# Tuning a helical minibinder against a streptococcal DUF7832 protein

The target is a DUF7832 domain-containing protein from Streptococcus, possibly a single domain of it. Its binding site combines helical surfaces and an adjoining loop, with a mix of aromatic, aliphatic and charged side chains.

Target sequence: MLQTNKRAAFHLSIFVAWLAKHDFLNPQSDGFNLKGIQKLKNETITGTDYLFKHLDKKLYSTDISDILLPFISDFYEDFMDFYYTVLVDDVARTEFDWKIYHLVEDDIDEMFSQYQTHIRQ

Starting 90-residue minibinder: SKLLEEFKEKEKKIVKEFFKEVSKVKDDKEFEKLEKKYSKKLDELLAEYLKKSKDPKEKKIMTEIVEFLKAFFKDFKNHLGLLIDLNKNN

A model of the two together, with the target as the first chain:
Amino acid sequence: MLQTNKRAAFHLSIFVAWLAKHDFLNPQSDGFNLKGIQKLKNETITGTDYLFKHLDKKLYSTDISDILLPFISDFYEDFMDFYYTVLVDDVARTEFDWKIYHLVEDDIDEMFSQYQTHIRQ
Amino acid sequence: SKLLEEFKEKEKKIVKEFFKEVSKVKDDKEFEKLEKKYSKKLDELLAEYLKKSKDPKEKKIMTEIVEFLKAFFKDFKNHLGLLIDLNKNN
Repeated sequence: MLQTNKRAAFHLSIFVAWLAKHDFLNPQSDGFNLKGIQKLKNETITGTDYLFKHLDKKLYSTDISDILLPFISDFYEDFMDFYYTVLVDDVARTEFDWKIYHLVEDDIDEMFSQYQTHIRQ
Repeated sequence: SKLLEEFKEKEKKIVKEFFKEVSKVKDDKEFEKLEKKYSKKLDELLAEYLKKSKDPKEKKIMTEIVEFLKAFFKDFKNHLGLLIDLNKNN
């Protein structure tokens, strides 16, 4: 049960770590914790640790900076499709790992950069 | 095994369909309907392949995959509010 919940939350854990590293967690949210964010940036806790301890395993739009919400609308479906298509053999067995985060981070960063280029026009 | 690989290809299609439909969900009631629909599809696929398989190790793997995928579908409840908000703004 607990192991399954951590593995099922892997994709969300990756996203939470990305939000924290880019300062897109909303300071007005009850899930905002400066010490936890600093630990994520220093990689001394996992995205799953933050998600479970500070967000009660849940992510709402109010936990995320408003400026990012349009990007997430297109990104989240594409990320889930990429995640399952590329990582499918590991989905059932994968927990948050900073090595895996940095591989996935490159793809998220590219998607965000393309979004920013489109908006700046 | 060949039978396990065939099972994996079919469960992959079910999961991909779930992703497409859940991305369009507008409320809790629609989500509950979709989660139940796709969990049932997985249960039916598992039942079909458990009848075909003669290998207890293979049956265990298939069962574990479906148990994980059903938990994975339910996990979307944890960010349903985010998905609903995104769909209202589009």

Binder helix 1 lies along the target's Glu77, Met80, Asp81 and Tyr84, while helix 3 runs past the target's Ala8 and His11 toward Tyr76 and the loop around Leu59. All structures and binding changes here are computed, not measured. Each mutant is built from and compared with the parent, the best design so far.

## Helix 3 and its nonpolar face

Per the model, Phe72Leu probably impairs recognition of the target. The parent's ring rests against target His11, and a smaller leucine may fill that space less well, although the mutant has no reliable pose to confirm this.

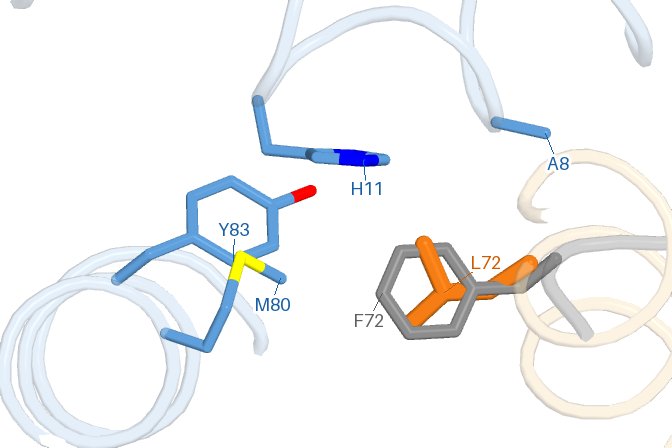
Phe72Leu, with the old side chain in gray, the new one in orange, and target Ala8, His11, Met80 and Tyr83 in blue. Dashes in these pictures mark polar contacts in a single prediction; the text counts only contacts that most of the models share.

As for Phe68Val + Leu82Glu + Leu86Tyr, the mutant is predicted to bind more loosely and cannot be placed with confidence. In the parent, Phe68 meets target Arg7 and Val91, Leu82 meets target Leu59 and Ile64, and Leu86 meets target Ile72. Burying a charge at position 82 could be costly, but any of the three may contribute.

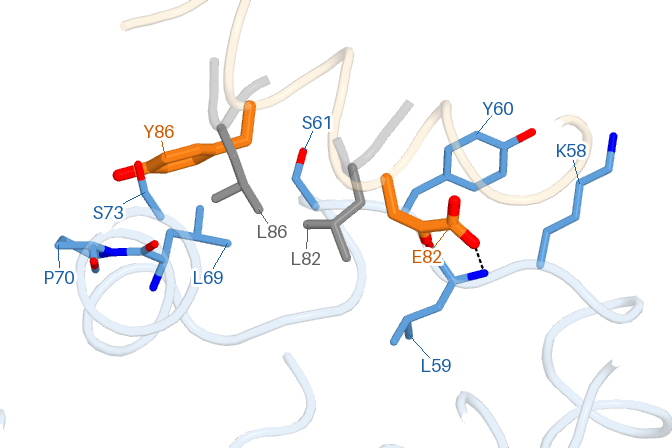
Leu82Glu + Leu86Tyr near target Leu59, Tyr60, Ser61 and Ser73.

## Contacts around target Tyr84 and Leu12

Think of Lys12Ala + Lys16Phe + Asn78Met as a predicted upgrade to binding. Binder position 12 lets go of target Tyr84, while position 16 trades a salt bridge with target Asp81 for packing on that tyrosine. Position 78 leaves the target loop for Asn5, Ala8, Ala9 and Leu12, and the pose shifts. Added nonpolar contact plausibly helps, and all three substitutions enter the parent.

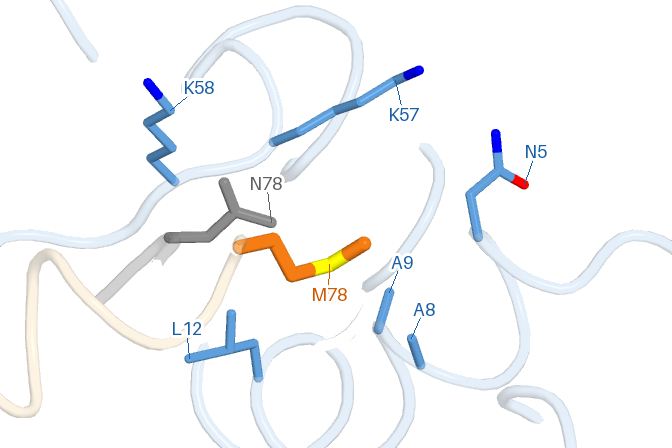
Asn78Met among target Asn5, Ala8, Ala9, Leu12, Lys57 and Lys58.

Per the model, Phe16Lys + Asp75Glu + His79Glu probably weakens recognition. Lys16 loses the packing on target Tyr84, and Glu75 loses hydrogen bonds to target Thr4 and Asn5. Glu79 exchanges a hydrogen bond to the target's Ala8 backbone for bonds to His11 and Tyr76, which apparently do not compensate.

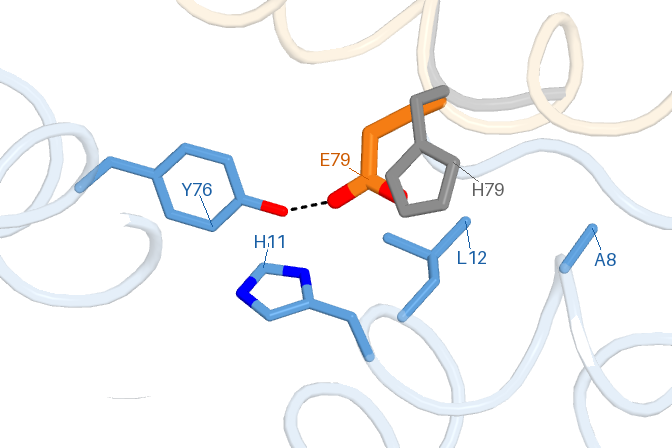
His79Glu beside target Ala8, His11, Leu12 and Tyr76.

With Phe16Lys + Phe72Leu + His79Ile, binding is expected to be looser. The mutant removes the rings touching target Tyr84 and Arg7, along with the histidine bonded to the target's Ala8 backbone. No dependable pose emerges to show which loss matters.

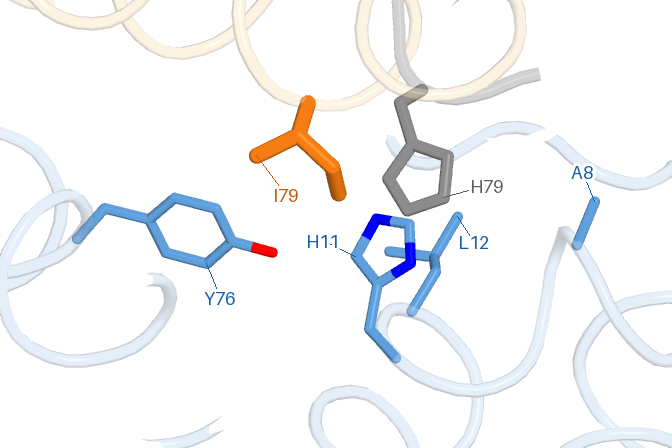
His79Ile beside target Ala8, His11, Leu12 and Tyr76.

## Along the target loop

Think of Phe68Tyr + Leu82Ile + Leu83Met as neutral for predicted binding. Tyr68 adds hydrogen bonds to target Arg7 and Ala92, Ile82 keeps the backbone bond to target Leu59, and Met83 still touches target Tyr76. These conservative changes seem tolerated together, but bring no net gain, so the parent stays.

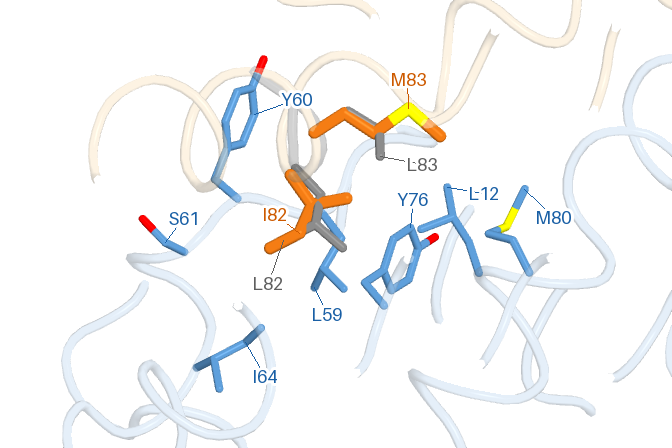
Leu82Ile + Leu83Met near target Leu59, Ser61 and Tyr76.

Per the model, Phe16Lys + Met78Arg + His79Ile probably impairs recognition. The binder shifts, with Arg78 bonding to the target loop's backbone and Ile79 lying against target Leu12 and Tyr76. Lys16 only grazes target Asp81, so the lost ring contact with target Tyr84 may be part of the cost.

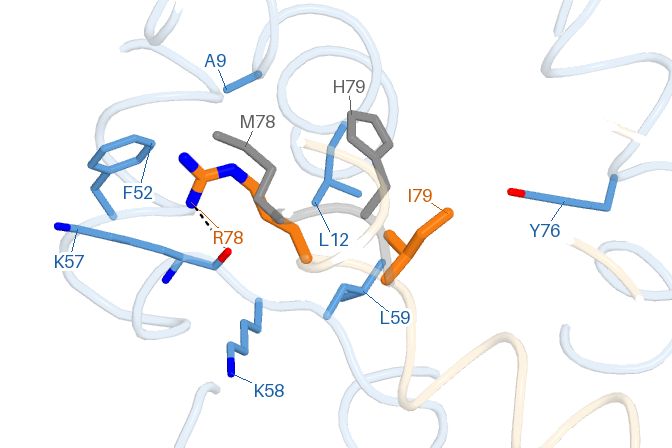
Met78Arg + His79Ile with target Leu12, Phe52, Lys57, Leu59 and Tyr76.

As for Phe72Leu + Lys77Tyr + Gly81Pro, the mutant is predicted to bind more tightly and becomes the parent. Leu72 retains the phenylalanine's partners and adds target Thr4. Positions 77 and 81 previously offered little contact; now both lean on target Lys58, and Pro81 also on target Tyr60. Since Phe72Leu alone hurt the starting design, its companions or the altered pose may account for the gain.

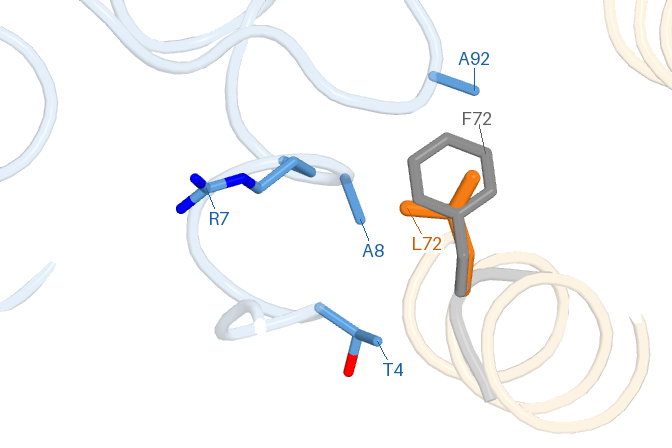
Phe72Leu among target Thr4, Arg7, Ala8 and Ala92.

## Around target Tyr76 and Glu77

Think of Lys8Arg + Ser23Thr + Lys24Arg as neutral in the model, leaving the parent unchanged. Arg8 gains a salt bridge to target Asp90 but approaches the like charge of target Arg93, effects that may cancel. Thr23 makes fuller contact with target Glu77 and Met80, and Arg24 preserves the salt bridge to that glutamate.

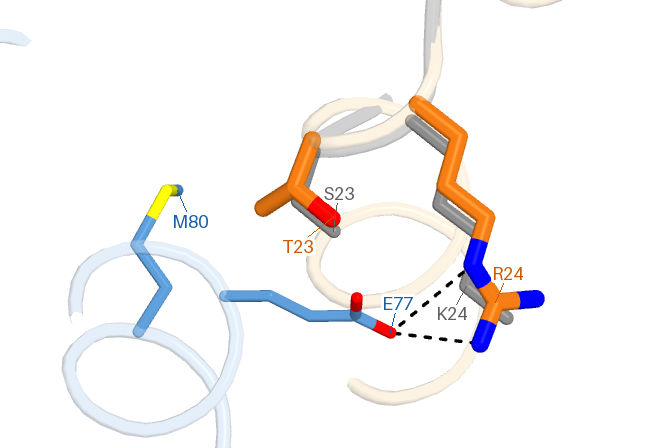
Ser23Thr + Lys24Arg facing target Glu77 and Met80.

Per the model, His79Leu probably weakens recognition. Leucine nestles against target His11, Leu12 and Tyr76 but gives up the hydrogen bond to the target's Ala8 backbone. The pose moves, and binder Lys20 and Lys24 lose their salt bridges. In this parent, those losses seem to outweigh the new packing.

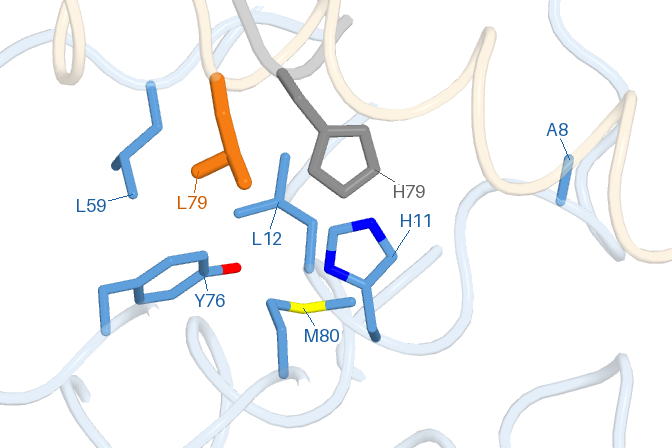
His79Leu with target Ala8, His11, Leu12, Tyr76 and Met80.

## Packing across both binder helices

With Phe16Tyr + Met78Val + Leu82Arg, predicted binding is far looser, and no trustworthy pose results. Valine shortens a side chain that reached target Asn5, Ala9 and Lys57, while arginine puts a charge where leucine met target Leu59 and Tyr76. Either could disrupt packing, and the added hydroxyl at position 16 cannot be judged separately.

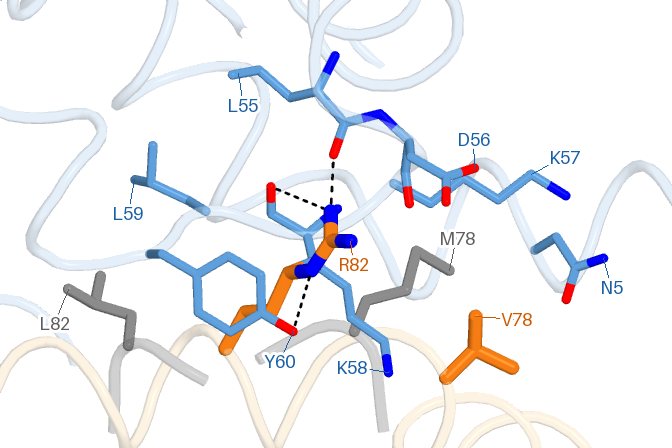
Met78Val + Leu82Arg near target Asn5, Lys57, Leu59 and Tyr60.

Think of Phe16Pro + Leu72Met + Asp75Leu as a large predicted downgrade. Proline removes the ring touching target Tyr84 and Thr85 and may distort helix 1. Leu75 cannot reproduce aspartate's hydrogen bonds to target Thr4 and Asn5, and Met72 reshapes a nearby contact. The mutant's placement is uncertain, so these explanations remain tentative.

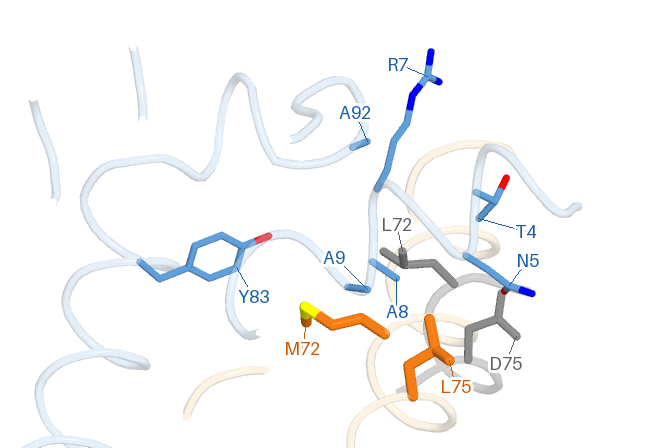
Leu72Met + Asp75Leu near target Thr4, Asn5, Arg7 and Ala8.

Per the model, Phe68Ser + Leu83Gln + Leu86Thr probably impairs recognition severely. The parent's Phe68 touches target Leu2, Thr4, Arg7 and Arg93, and both leucines meet target Tyr76. Making all three polar plausibly strips away too much hydrophobic surface, though there is no firm pose to inspect.

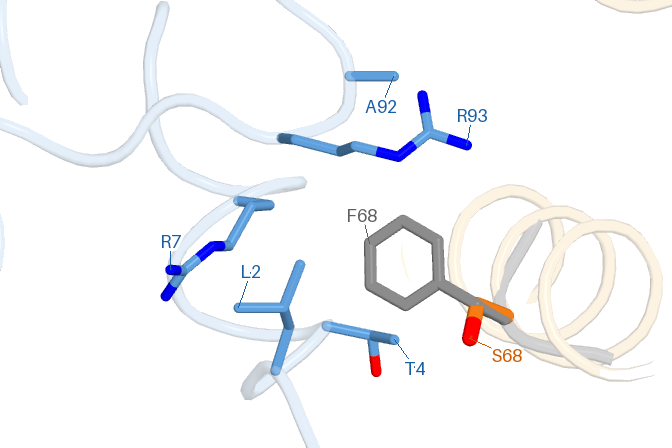
Phe68Ser laid onto the parent's pose, beside target Leu2, Thr4, Arg7 and Arg93.

## From target Ser73 to His11

As for Ser23Thr + His79Leu + Leu86Ala, the mutant is predicted to bind far more tightly and becomes the parent. In a shifted pose, Leu79 gives up the bond to target Ala8 and sits among target Leu12, Leu59 and Tyr76. Thr23 rests on target Glu77 and forms a backbone hydrogen bond with target Ser73, while Ala86 only skims the area that leucine covered.

His79Leu alone was unfavorable, and Ser23Thr belonged to a neutral mutant. One inference is that trimming position 86 lets the others settle differently, but no mutant isolates that effect.

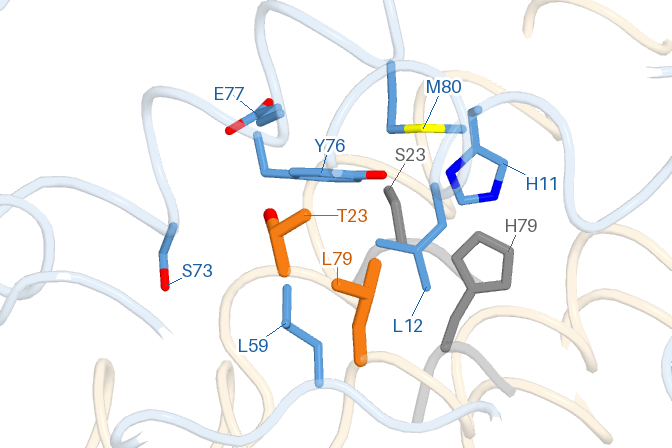
Ser23Thr + His79Leu with target Leu12, Leu59, Ser73, Tyr76 and Glu77.

Think of Asp75Ser as a computed upgrade to binding. In the current pose, aspartate merely touches target Ala8. Serine keeps that contact and hydrogen-bonds to the target's Ala8 backbone and His11, suggesting that a small, uncharged hydroxyl suits this spot. The substitution carries forward.

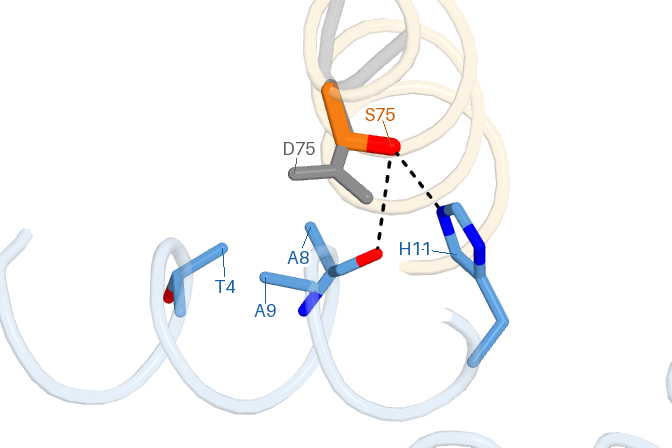
Asp75Ser beside target Thr4, Ala8, Ala9 and His11.

Per the model, Phe16Val + Phe68Gln + Asn87His probably impairs recognition. Val16 no longer reaches target Tyr84, Gln68 loses target Val88, and His87 drops the hydrogen bond to target Ser73. Each position sheds contact, so the cost cannot be assigned to just one.

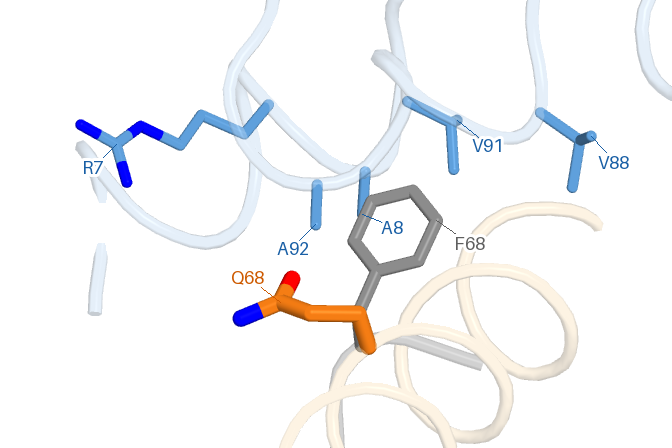
Phe68Gln near target Arg7, Val88, Val91 and Ala92.

## The whole interface

The best design carries Lys12Ala + Lys16Phe + Ser23Thr + Phe72Leu + Asp75Ser + Lys77Tyr + Asn78Met + His79Leu + Gly81Pro + Leu86Ala. It is predicted to bind far better than the start, with a confidently modelled interface.

Final sequence: SKLLEEFKEKEAKIVFEFFKEVTKVKDDKEFEKLEKKYSKKLDELLAEYLKKSKDPKEKKIMTEIVEFLKALFKSFYMLLPLLIDANKNN

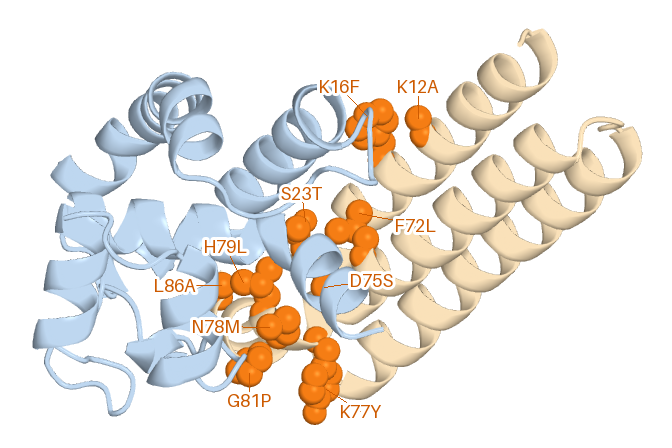
The final complex, with the target pale blue, the binder pale orange and the substituted side chains as orange spheres.

The predictions favor a nonpolar center on binder helix 3: Phe76, Met78, Leu79 and Leu82 cover the target surface around Leu12, Leu59 and Tyr76, with backbone hydrogen bonds from positions 78 and 82 to target Leu59. Around it, they favor a small hydroxyl at binder position 75 and, as part of a combination, Tyr77 and Pro81 against target Lys58. Alanine at binder position 86 accompanies the best pose.

On helix 1, the favored design sets aromatic Phe16 and Phe19 against target Tyr84, with polar Thr23 and positive Lys24 near target Glu77. The predictions disfavor combinations that put a charge at binder position 79 or 82, or remove the rings at 16 or 68. They also argue for retesting substitutions in new company, since Leu72 and Leu79 each lower predicted binding alone yet belong to the best design.